# A nanobody at the surface of an ArsR repressor

The target was the HTH arsR-type domain of the putative arsenical resistance operon repressor ArsR from Halobacterium salinarum.

Target sequence: AGGPALEADVGVLSALANETRYKIIRILHIAGEELCVCEFSPLLDVSDSAISHSLSQLTEAGLVTRRKDGKWRKYQTTMRGDALLVALNGSRR

Starting nanobody (VHH): QVQLVESGGGLVQAGGSLRLSCAASGFKSRISVIAWFRRAPGKEREFVAAISLGGDSTYYTDSVKGRFTISRDHAKNTVSLQMNSLRPEDTAVYYCARRLFVEYVGRPEYYSYWGQGTRVTVSA

Predicted starting complex, target first:
């Protein structure tokens, strides 16, 4: 497999290829605004550490951003994250 | 940016009334819940009431049902808590809080936007 663009694209797709990570980014996409983990964690059936790890992976892949707000960490989708979800939703049969 | 500001606290006799207001600004989503919690000295925050801004659904803890009414004013983007028939055990700092989702509205650990609080004292 070739060049930097291929590796970057595979990295992004790999970050989405997980049920927990995909659920998280869909929640953030639907929200359309920043959310703290505390607001959406009870909607998921996984541990807090699994959520934290998943958010780190999504952040490293450039699909979400993190911002510190006092003692809370808030997350929202990037334009790339939103575009990928729009593509998946729009191509769904 | 995002702000929640409470007002309307004060000192009142038992049996009296107070109206609290929560002014919310800077939120982008129209799907949201505004809730009131209270904290008495030496106790944890407890749920009082909430309103869903999308559907105007209201929620109350049992001890305030029939005495407190939560409502919203769309024009002023405020949420009010009308507190009637006040009792000394209603004495607390009252906090306004906001979250996006209606699930678990009574759990303070699931809220990340809080006002600074307004003190309510009910004298015997």
């Amino acid at each position: 497999a070739g060049g930097p663009a291929l590796e970057a694209d595979v990295g992004v797709l790999s970050a989405l290829a997980n049920e927990t990570r995909y659920k998280i980014i869909r929640i953030l996409h639907i929200a359309g605004e920043e959310l703290c983990v505390c607001e959406f964690s009870p909607l998921l059936d996984v541990s807090d550490s699994a959520i934290s790890h998943s958010l780190s992976q999504l952040t490293e892949a450039g699909l979400v951003t993190r911002r510190k707000d006092g003692k809370w960490r808030k997350y929202q989708t990037t334009m790339r994250g939103d575009a990928l979800l729009v593509a998946l939703n729009g191509s769904r049969r | 940016q995002v702000q929640l500001v409470e007002s309307g606290g004060g000192l009142v006799q038992a049996g009296g009334s107070l109206r609290l207001s929560c002014a919310a600004s800077g939120f982008k989503s129209r799907i949201s819940v505004i809730a009131w919690f209270r904290r008495a000295p030496g106790k944890e925050r407890e749920f009082v009431a909430a309103i869903s801004l999308g559907g105007d659904s209201t929620y109350y803890t049992d001890s305030v049902k029939g005495r407190f009414t939560i409502s919203r004013d769309h024009a002023k983007n405020t949420v009010s808590l009308q507190m009637n028939s006040l009792r000394p055990e209603d004495t607390a700092v009252y906090y306004c809080a906001r979250r996006l989702f209606v699930e678990y509205v009574g759990r303070p650990e699931y809220y990340s936007y809080w006002g600074q609080g307004t003190r309510v004292t009910v004298s015997a």

The site spanned the target's helical Ala31, Glu39, Pro42 and Leu43, its loop residues Glu33, Leu35 and Cys36, and its strand residues Trp72 and Lys74. The nanobody reached it mainly through CDR3, its third binding loop. Numbering is sequential along each chain, and residues not marked as the target's are the binder's. All structures and outcomes here were computed predictions, not laboratory measurements. Each trial mutated the parent, meaning the best design so far.

## CDR3 across the helices and strands

Trial 1 changed Phe101 to Tyr, Glu109 to Phe and Tyr113 to Glu. Phe101 had rested on target Leu35, Glu39, Phe40 and Leu43, Glu109 had grazed target Cys38, and Tyr113 had touched target Lys74. Predicted binding was greatly diminished, with no reliable pose. A hydroxyl may have suited that largely nonpolar patch poorly, but no mutation was isolated.

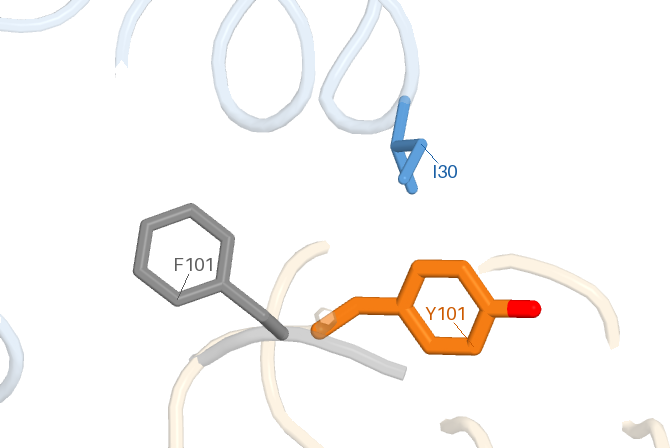
Phe101 to Tyr near target Ile30, parent superposed on mutant, with the old side chain gray, the new one orange and the target blue. Here and below, any dashes link polar atoms that lie close in one sampled model; the discussion ignores those that don't recur across predictions.

Trial 2 changed Ile31 to Tyr in CDR1, Gly54 to Glu in CDR2 and Ser112 to Ile in CDR3. Only Ser112 had made steady contacts, touching target Cys36 and Trp72 and hydrogen-bonding to target Glu39. Modelled affinity went up, and this became the parent. Ile112 packed against all three residues without the hydrogen bond, Tyr31 reached target Ile30, and Glu54 found no steady partner. Added nonpolar contact plausibly helped.

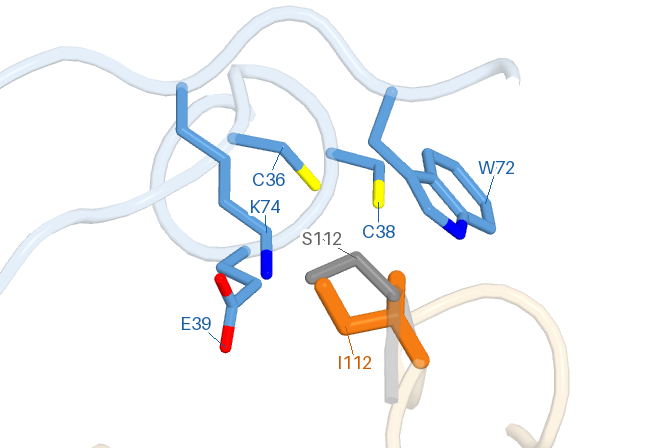
Ser112 to Ile beside target Cys36, Glu39 and Trp72.

Trial 3 changed Leu100 to Tyr and Tyr110 to Ile. Leu100 had nestled against target Ala31, Glu33 and Leu35, and Tyr110 against target Pro42. The complex was predicted to be far looser than the parent's, and its geometry was uncertain. Tyrosine may have been too bulky at position 100, though either mutation could have been responsible.

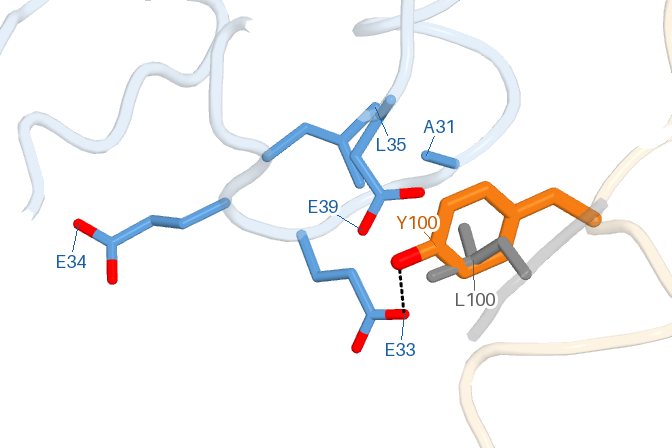
Leu100 to Tyr beside target Ala31, Glu33 and Leu35.

Trial 4 changed Glu103 to Pro, Tyr104 to Gly and Ile112 to Ser. Glu103 had touched target Leu43, Tyr104 target Pro42, and Ile112 target Cys36, Glu39 and Trp72. Computed binding held about steady, so the parent stayed. Pro103 touched target Pro42 and Leu43, Gly104 only brushed that proline, and Ser112 kept target Cys36 and Trp72. Gains and losses may have cancelled.

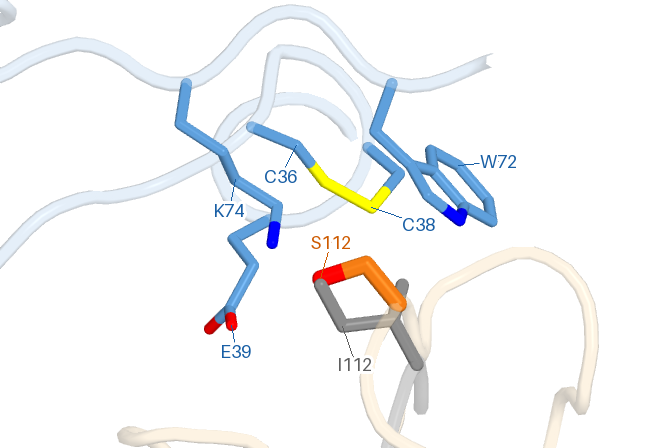
Ile112 to Ser beside target Cys36, Glu39 and Trp72.

## Around target Glu33 and Glu39

Trial 5 changed only Arg99 to Tyr, replacing a CDR3 side chain that had hydrogen-bonded to the backbone of target Glu39. Predicted binding was sharply diminished, and the binder could not be placed with confidence. A rigid, neutral ring probably could not reproduce arginine's reach and positive charge beside an acidic residue.

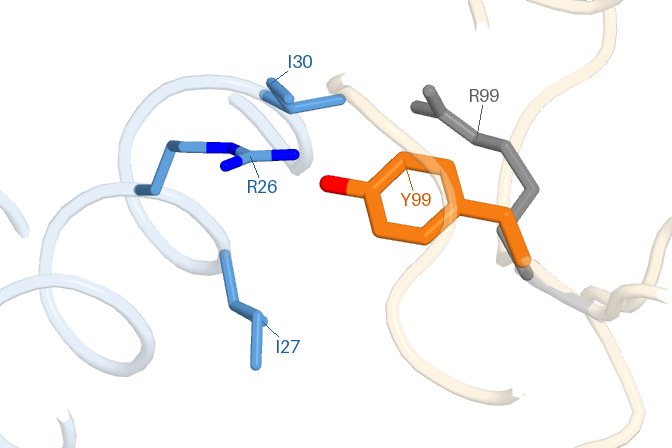
Arg99 to Tyr, parent superposed on mutant, with target Arg26, Ile27 and Ile30.

Trial 6 changed Lys28 to Asn and Phe101 to His. Lys28, in CDR1, had made a backbone hydrogen bond to target Glu33, while Phe101 had lain against target Ile27, Leu35 and Leu43. Expected affinity went down steeply, leaving no dependable pose. Polar histidine seemed a poor match for those greasy neighbours, although its effect was not separated.

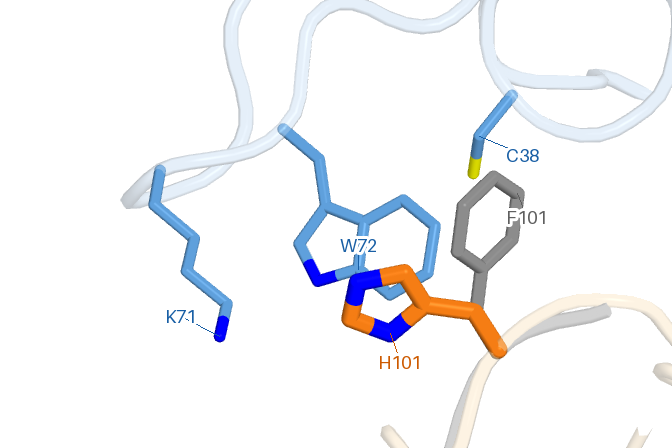
Phe101 to His, parent superposed on mutant, with target Cys38, Lys71 and Trp72.

Trial 7 changed Arg98 to Lys, Tyr104 to Val and Tyr113 to Trp. Arg98 had formed a salt bridge with target Glu33, Tyr104 had touched target Pro42, and Tyr113 had hydrogen-bonded to target Lys74. The modelled complex was much looser, and its contacts were unclear. Lysine keeps the charge but is shorter, and tryptophan lacks the hydroxyl, so both polar links may have suffered.

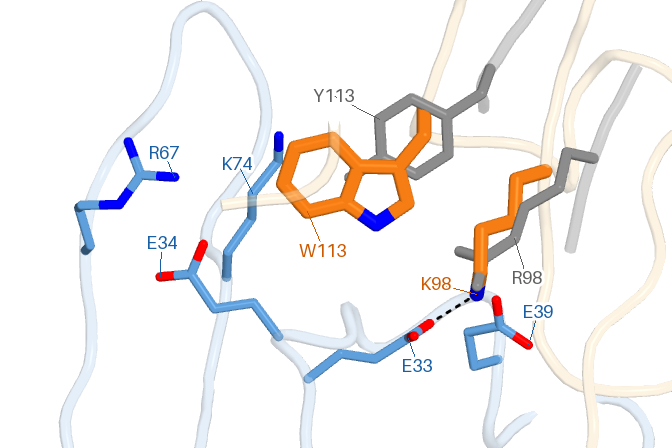
Tyr113 to Trp and Arg98 to Lys, with target Glu33, Glu39 and Lys74.

Trial 8 changed Gly55 to Asp and Ile112 to Ser. Gly55, in CDR2, had lacked steady contacts, whereas Ile112 had touched target Cys36, Glu39 and Trp72. Computed binding dropped sharply. Asp55 stayed unengaged, and Ser112 kept those partners and hydrogen-bonded to target Glu39. However, Lys28, Ser29 and Leu100 each lost a contact with target Glu33, suggesting a poorer fit along that loop.

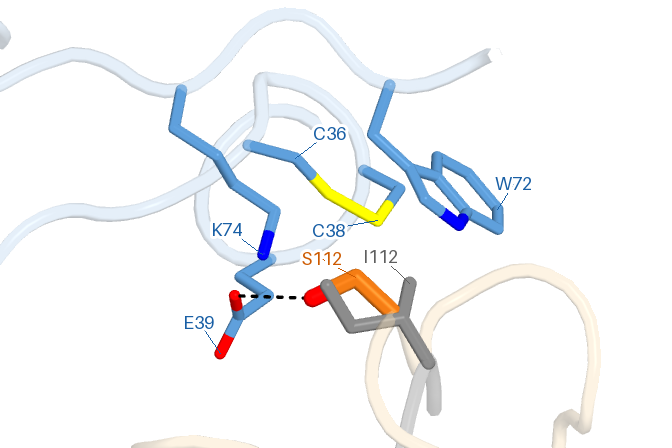
Ile112 to Ser with target Cys36, Glu39 and Trp72.

Trial 9 changed only Leu100 to Ser, at the position lying against target Ala31, Glu33 and Leu35. Predicted binding was greatly diminished, and no trustworthy pose emerged. Serine was probably too small and polar to fill the space. Together with trial 3, this suggested a preference for a medium-sized hydrophobic side chain.

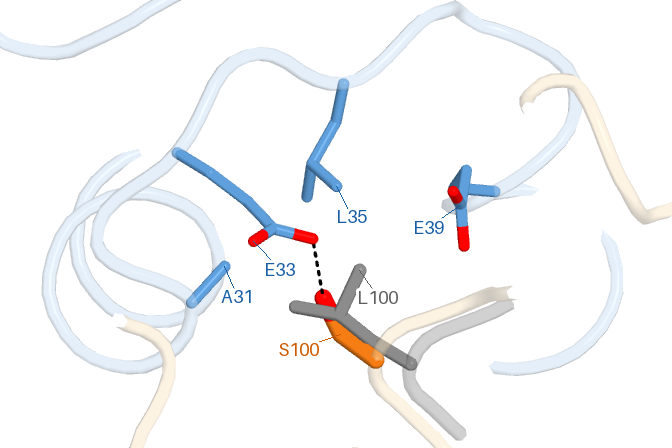
Leu100 to Ser beside target Ala31, Glu33 and Leu35.

## Target Pro42 and the flanks of the site

Trial 10 changed Gly55 to Asp and Tyr104 to Gly. Gly55 had no steady partner, and Tyr104 had leaned on target Pro42. Modelled affinity went up, and both mutations were carried forward. Asp55 made no steady contact and Gly104 only skimmed the proline, but Glu103 gained target Pro42 and Tyr110 gained target Ser41, while Phe101 lost target Leu35. Glycine may have let CDR3 settle differently, though the contacts did not clearly explain the gain.

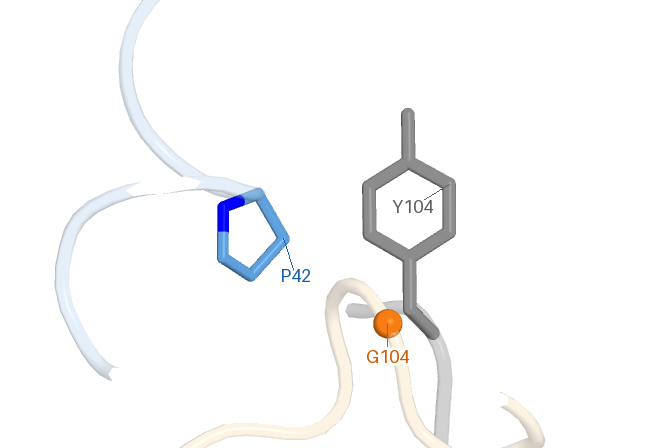
Tyr104 to Gly beside target Pro42.

Trial 11 changed Ser29 to Arg and Arg98 to His. Ser29, in CDR1, had hydrogen-bonded to the backbone of target Ala31 and, through its own backbone, to target Glu33, Arg98's salt-bridge partner. The complex was predicted to be far looser, with no settled arrangement. Short, mostly neutral histidine probably could not keep the bridge, and arginine may have crowded position 29.

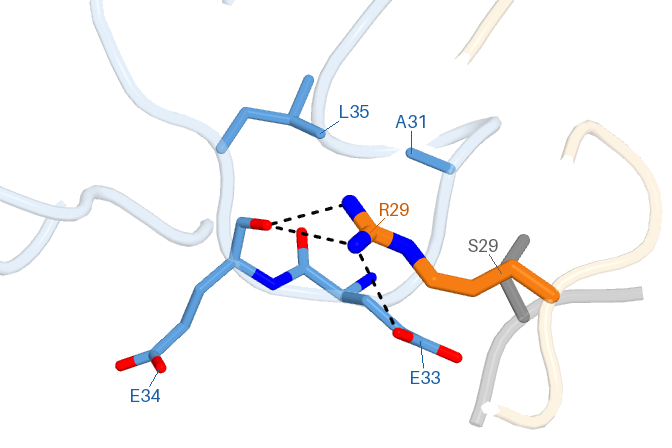
Ser29 to Arg beside target Ala31, Glu33, Glu34 and Leu35.

Trial 12 changed Phe101 to Met, Glu103 to Tyr and Ile112 to Trp. Phe101 had touched target Ala31 and Leu43, Glu103 target Pro42 and Leu43, and Ile112 target Cys36, Glu39 and Trp72. Computed binding dropped steeply, and the pose became unreliable. Losing one ring or adding two bulky ones could each have spoiled the fit.

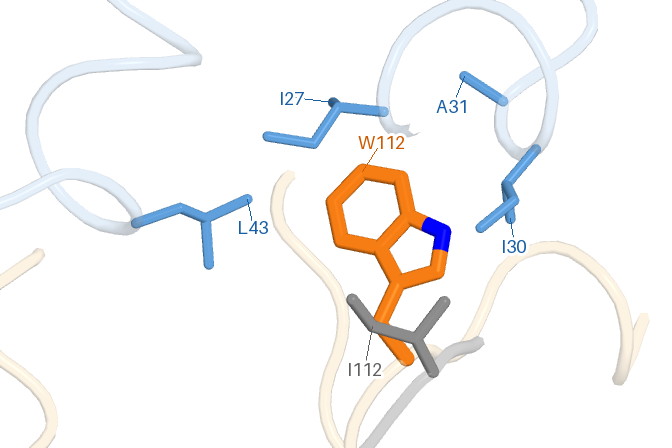
Ile112 to Trp, parent superposed on mutant, with target Ile27, Ile30, Ala31 and Leu43.

Trial 13 changed Ile112 to Ser alone, removing the branched side chain that had lain against target Cys36, Glu39 and Trp72. Predicted binding was diminished. Ser112 still touched target Cys36 and Trp72 and made a backbone hydrogen bond to the latter, but lost target Glu39, while Leu100 lost target Ala31. This isolated isoleucine's advantage, probably its larger nonpolar surface. In trial 4, the accompanying mutations may have offset its loss.

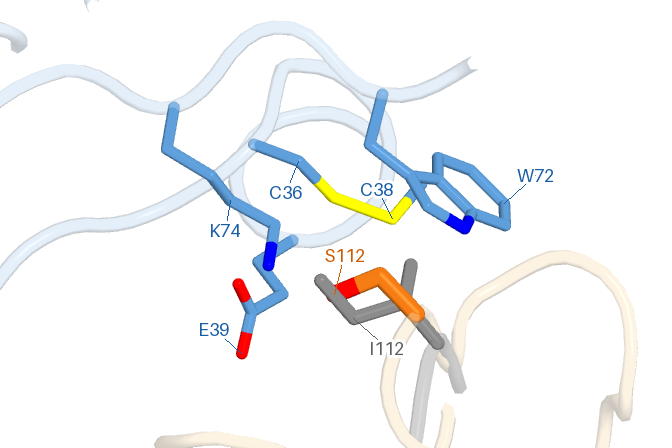
Ile112 to Ser near target Cys36, Glu39 and Trp72.

Trial 14 changed Phe27 to Lys and Phe101 to Met. Phe27, in CDR1, had grazed target Glu33, and Phe101 had rested on target Ala31 and Leu43. Expected affinity went down sharply, without a credible pose. Every replacement of Phe101 had fared badly, hinting that its plain aromatic ring mattered, but each had come with other mutations.

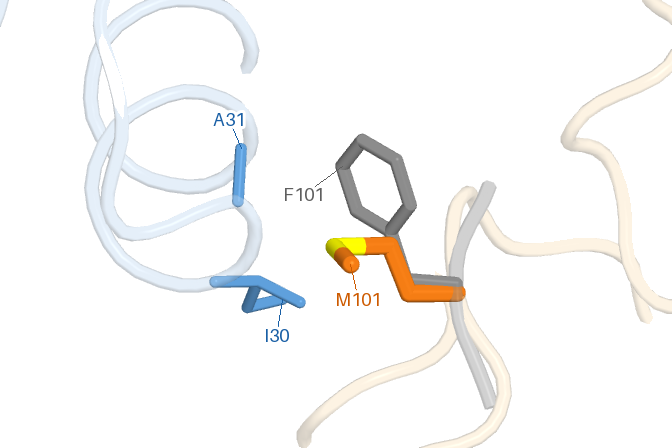
Phe101 to Met, parent superposed on mutant, with target Ile30 and Ala31.

Trial 15 changed only Tyr110 to Leu, replacing a ring that had lain on target Ser41 and Pro42. The modelled complex was tighter, and this design became the parent. Leu110 packed against target Cys38 and Pro42. Phe101 gained a backbone hydrogen bond to target Glu39, while Arg99 lost its bond to that residue's backbone. The smaller aliphatic side chain probably fitted this helical surface more closely.

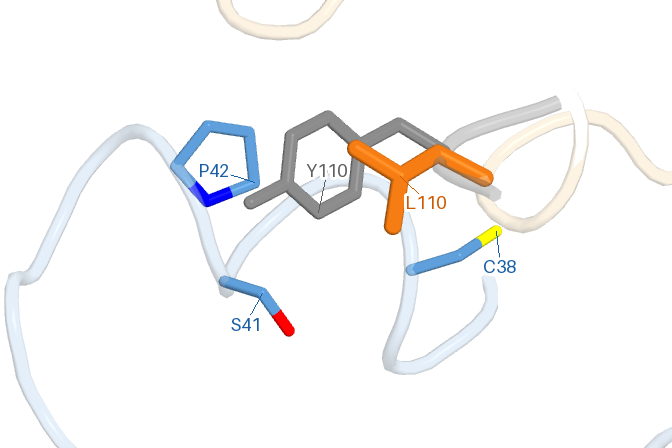
Tyr110 to Leu beside target Cys38, Ser41 and Pro42.

Trial 16 changed Phe27 to Asn, Glu103 to Trp and Tyr113 to Gln. Phe27 had brushed target Glu33, Glu103 had touched target Pro42 and Leu43, and Tyr113 had hydrogen-bonded to target Lys74. Computed binding dropped greatly, and the binder's placement was uncertain. Crowding by tryptophan or loss of the tyrosine's bond may have contributed.

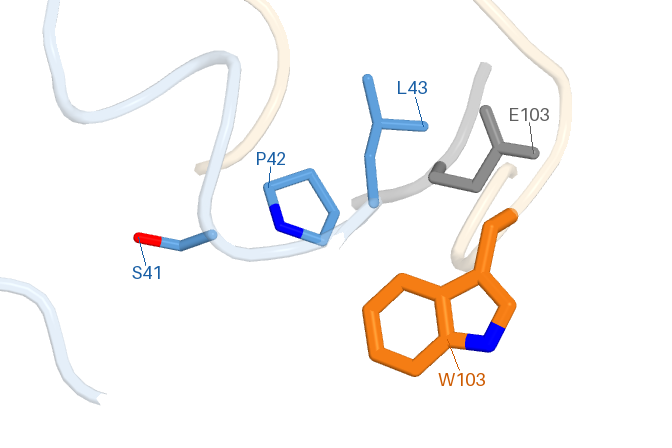
Glu103 to Trp beside target Ser41, Pro42 and Leu43.

## The whole interface

The best design came from trial 15 and was predicted to bind far better than the start, with a confidently modelled interface. It carried Ile31 to Tyr, Gly54 to Glu, Gly55 to Asp, Tyr104 to Gly, Tyr110 to Leu and Ser112 to Ile.

Final sequence: QVQLVESGGGLVQAGGSLRLSCAASGFKSRYSVIAWFRRAPGKEREFVAAISLEDDSTYYTDSVKGRFTISRDHAKNTVSLQMNSLRPEDTAVYYCARRLFVEGVGRPELYIYWGQGTRVTVSA

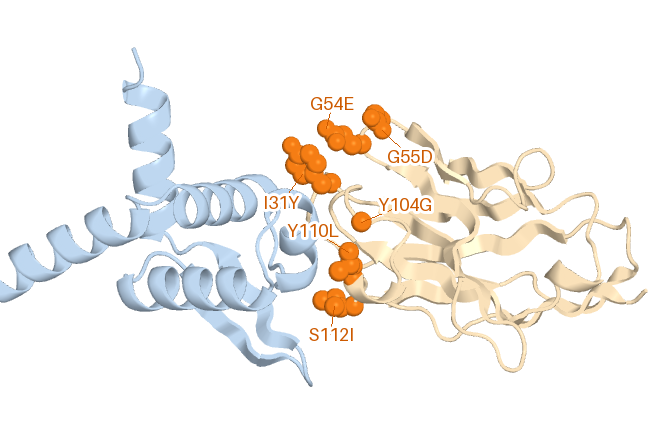
The final complex, with the target pale blue, the binder pale orange and side chains differing from the start as orange spheres.

The predictions favored arginines facing the target's acidic residues: in the final design, Arg98 formed a salt bridge with target Glu33, and Arg99 with target Glu39. They also favored well-fitted nonpolar side chains, with Leu100 on target Ala31 and Leu35, Leu110 on target Cys38 and Pro42, and Ile112 on target Cys36 and Trp72. Single mutations supported the choices at 99, 100, 110 and 112. Evidence was less direct for Arg98, for Phe101 on target Ile27, Ala31 and Leu43, for Tyr31 and Gly104, and for the hydrogen bonds of Ser29 and Tyr113. The predictions disfavored serine at 100 or 112 and tyrosine at 99. More tentatively, they argued against replacing Arg98 or Phe101, or putting large aromatic rings at 100, 103 or 112.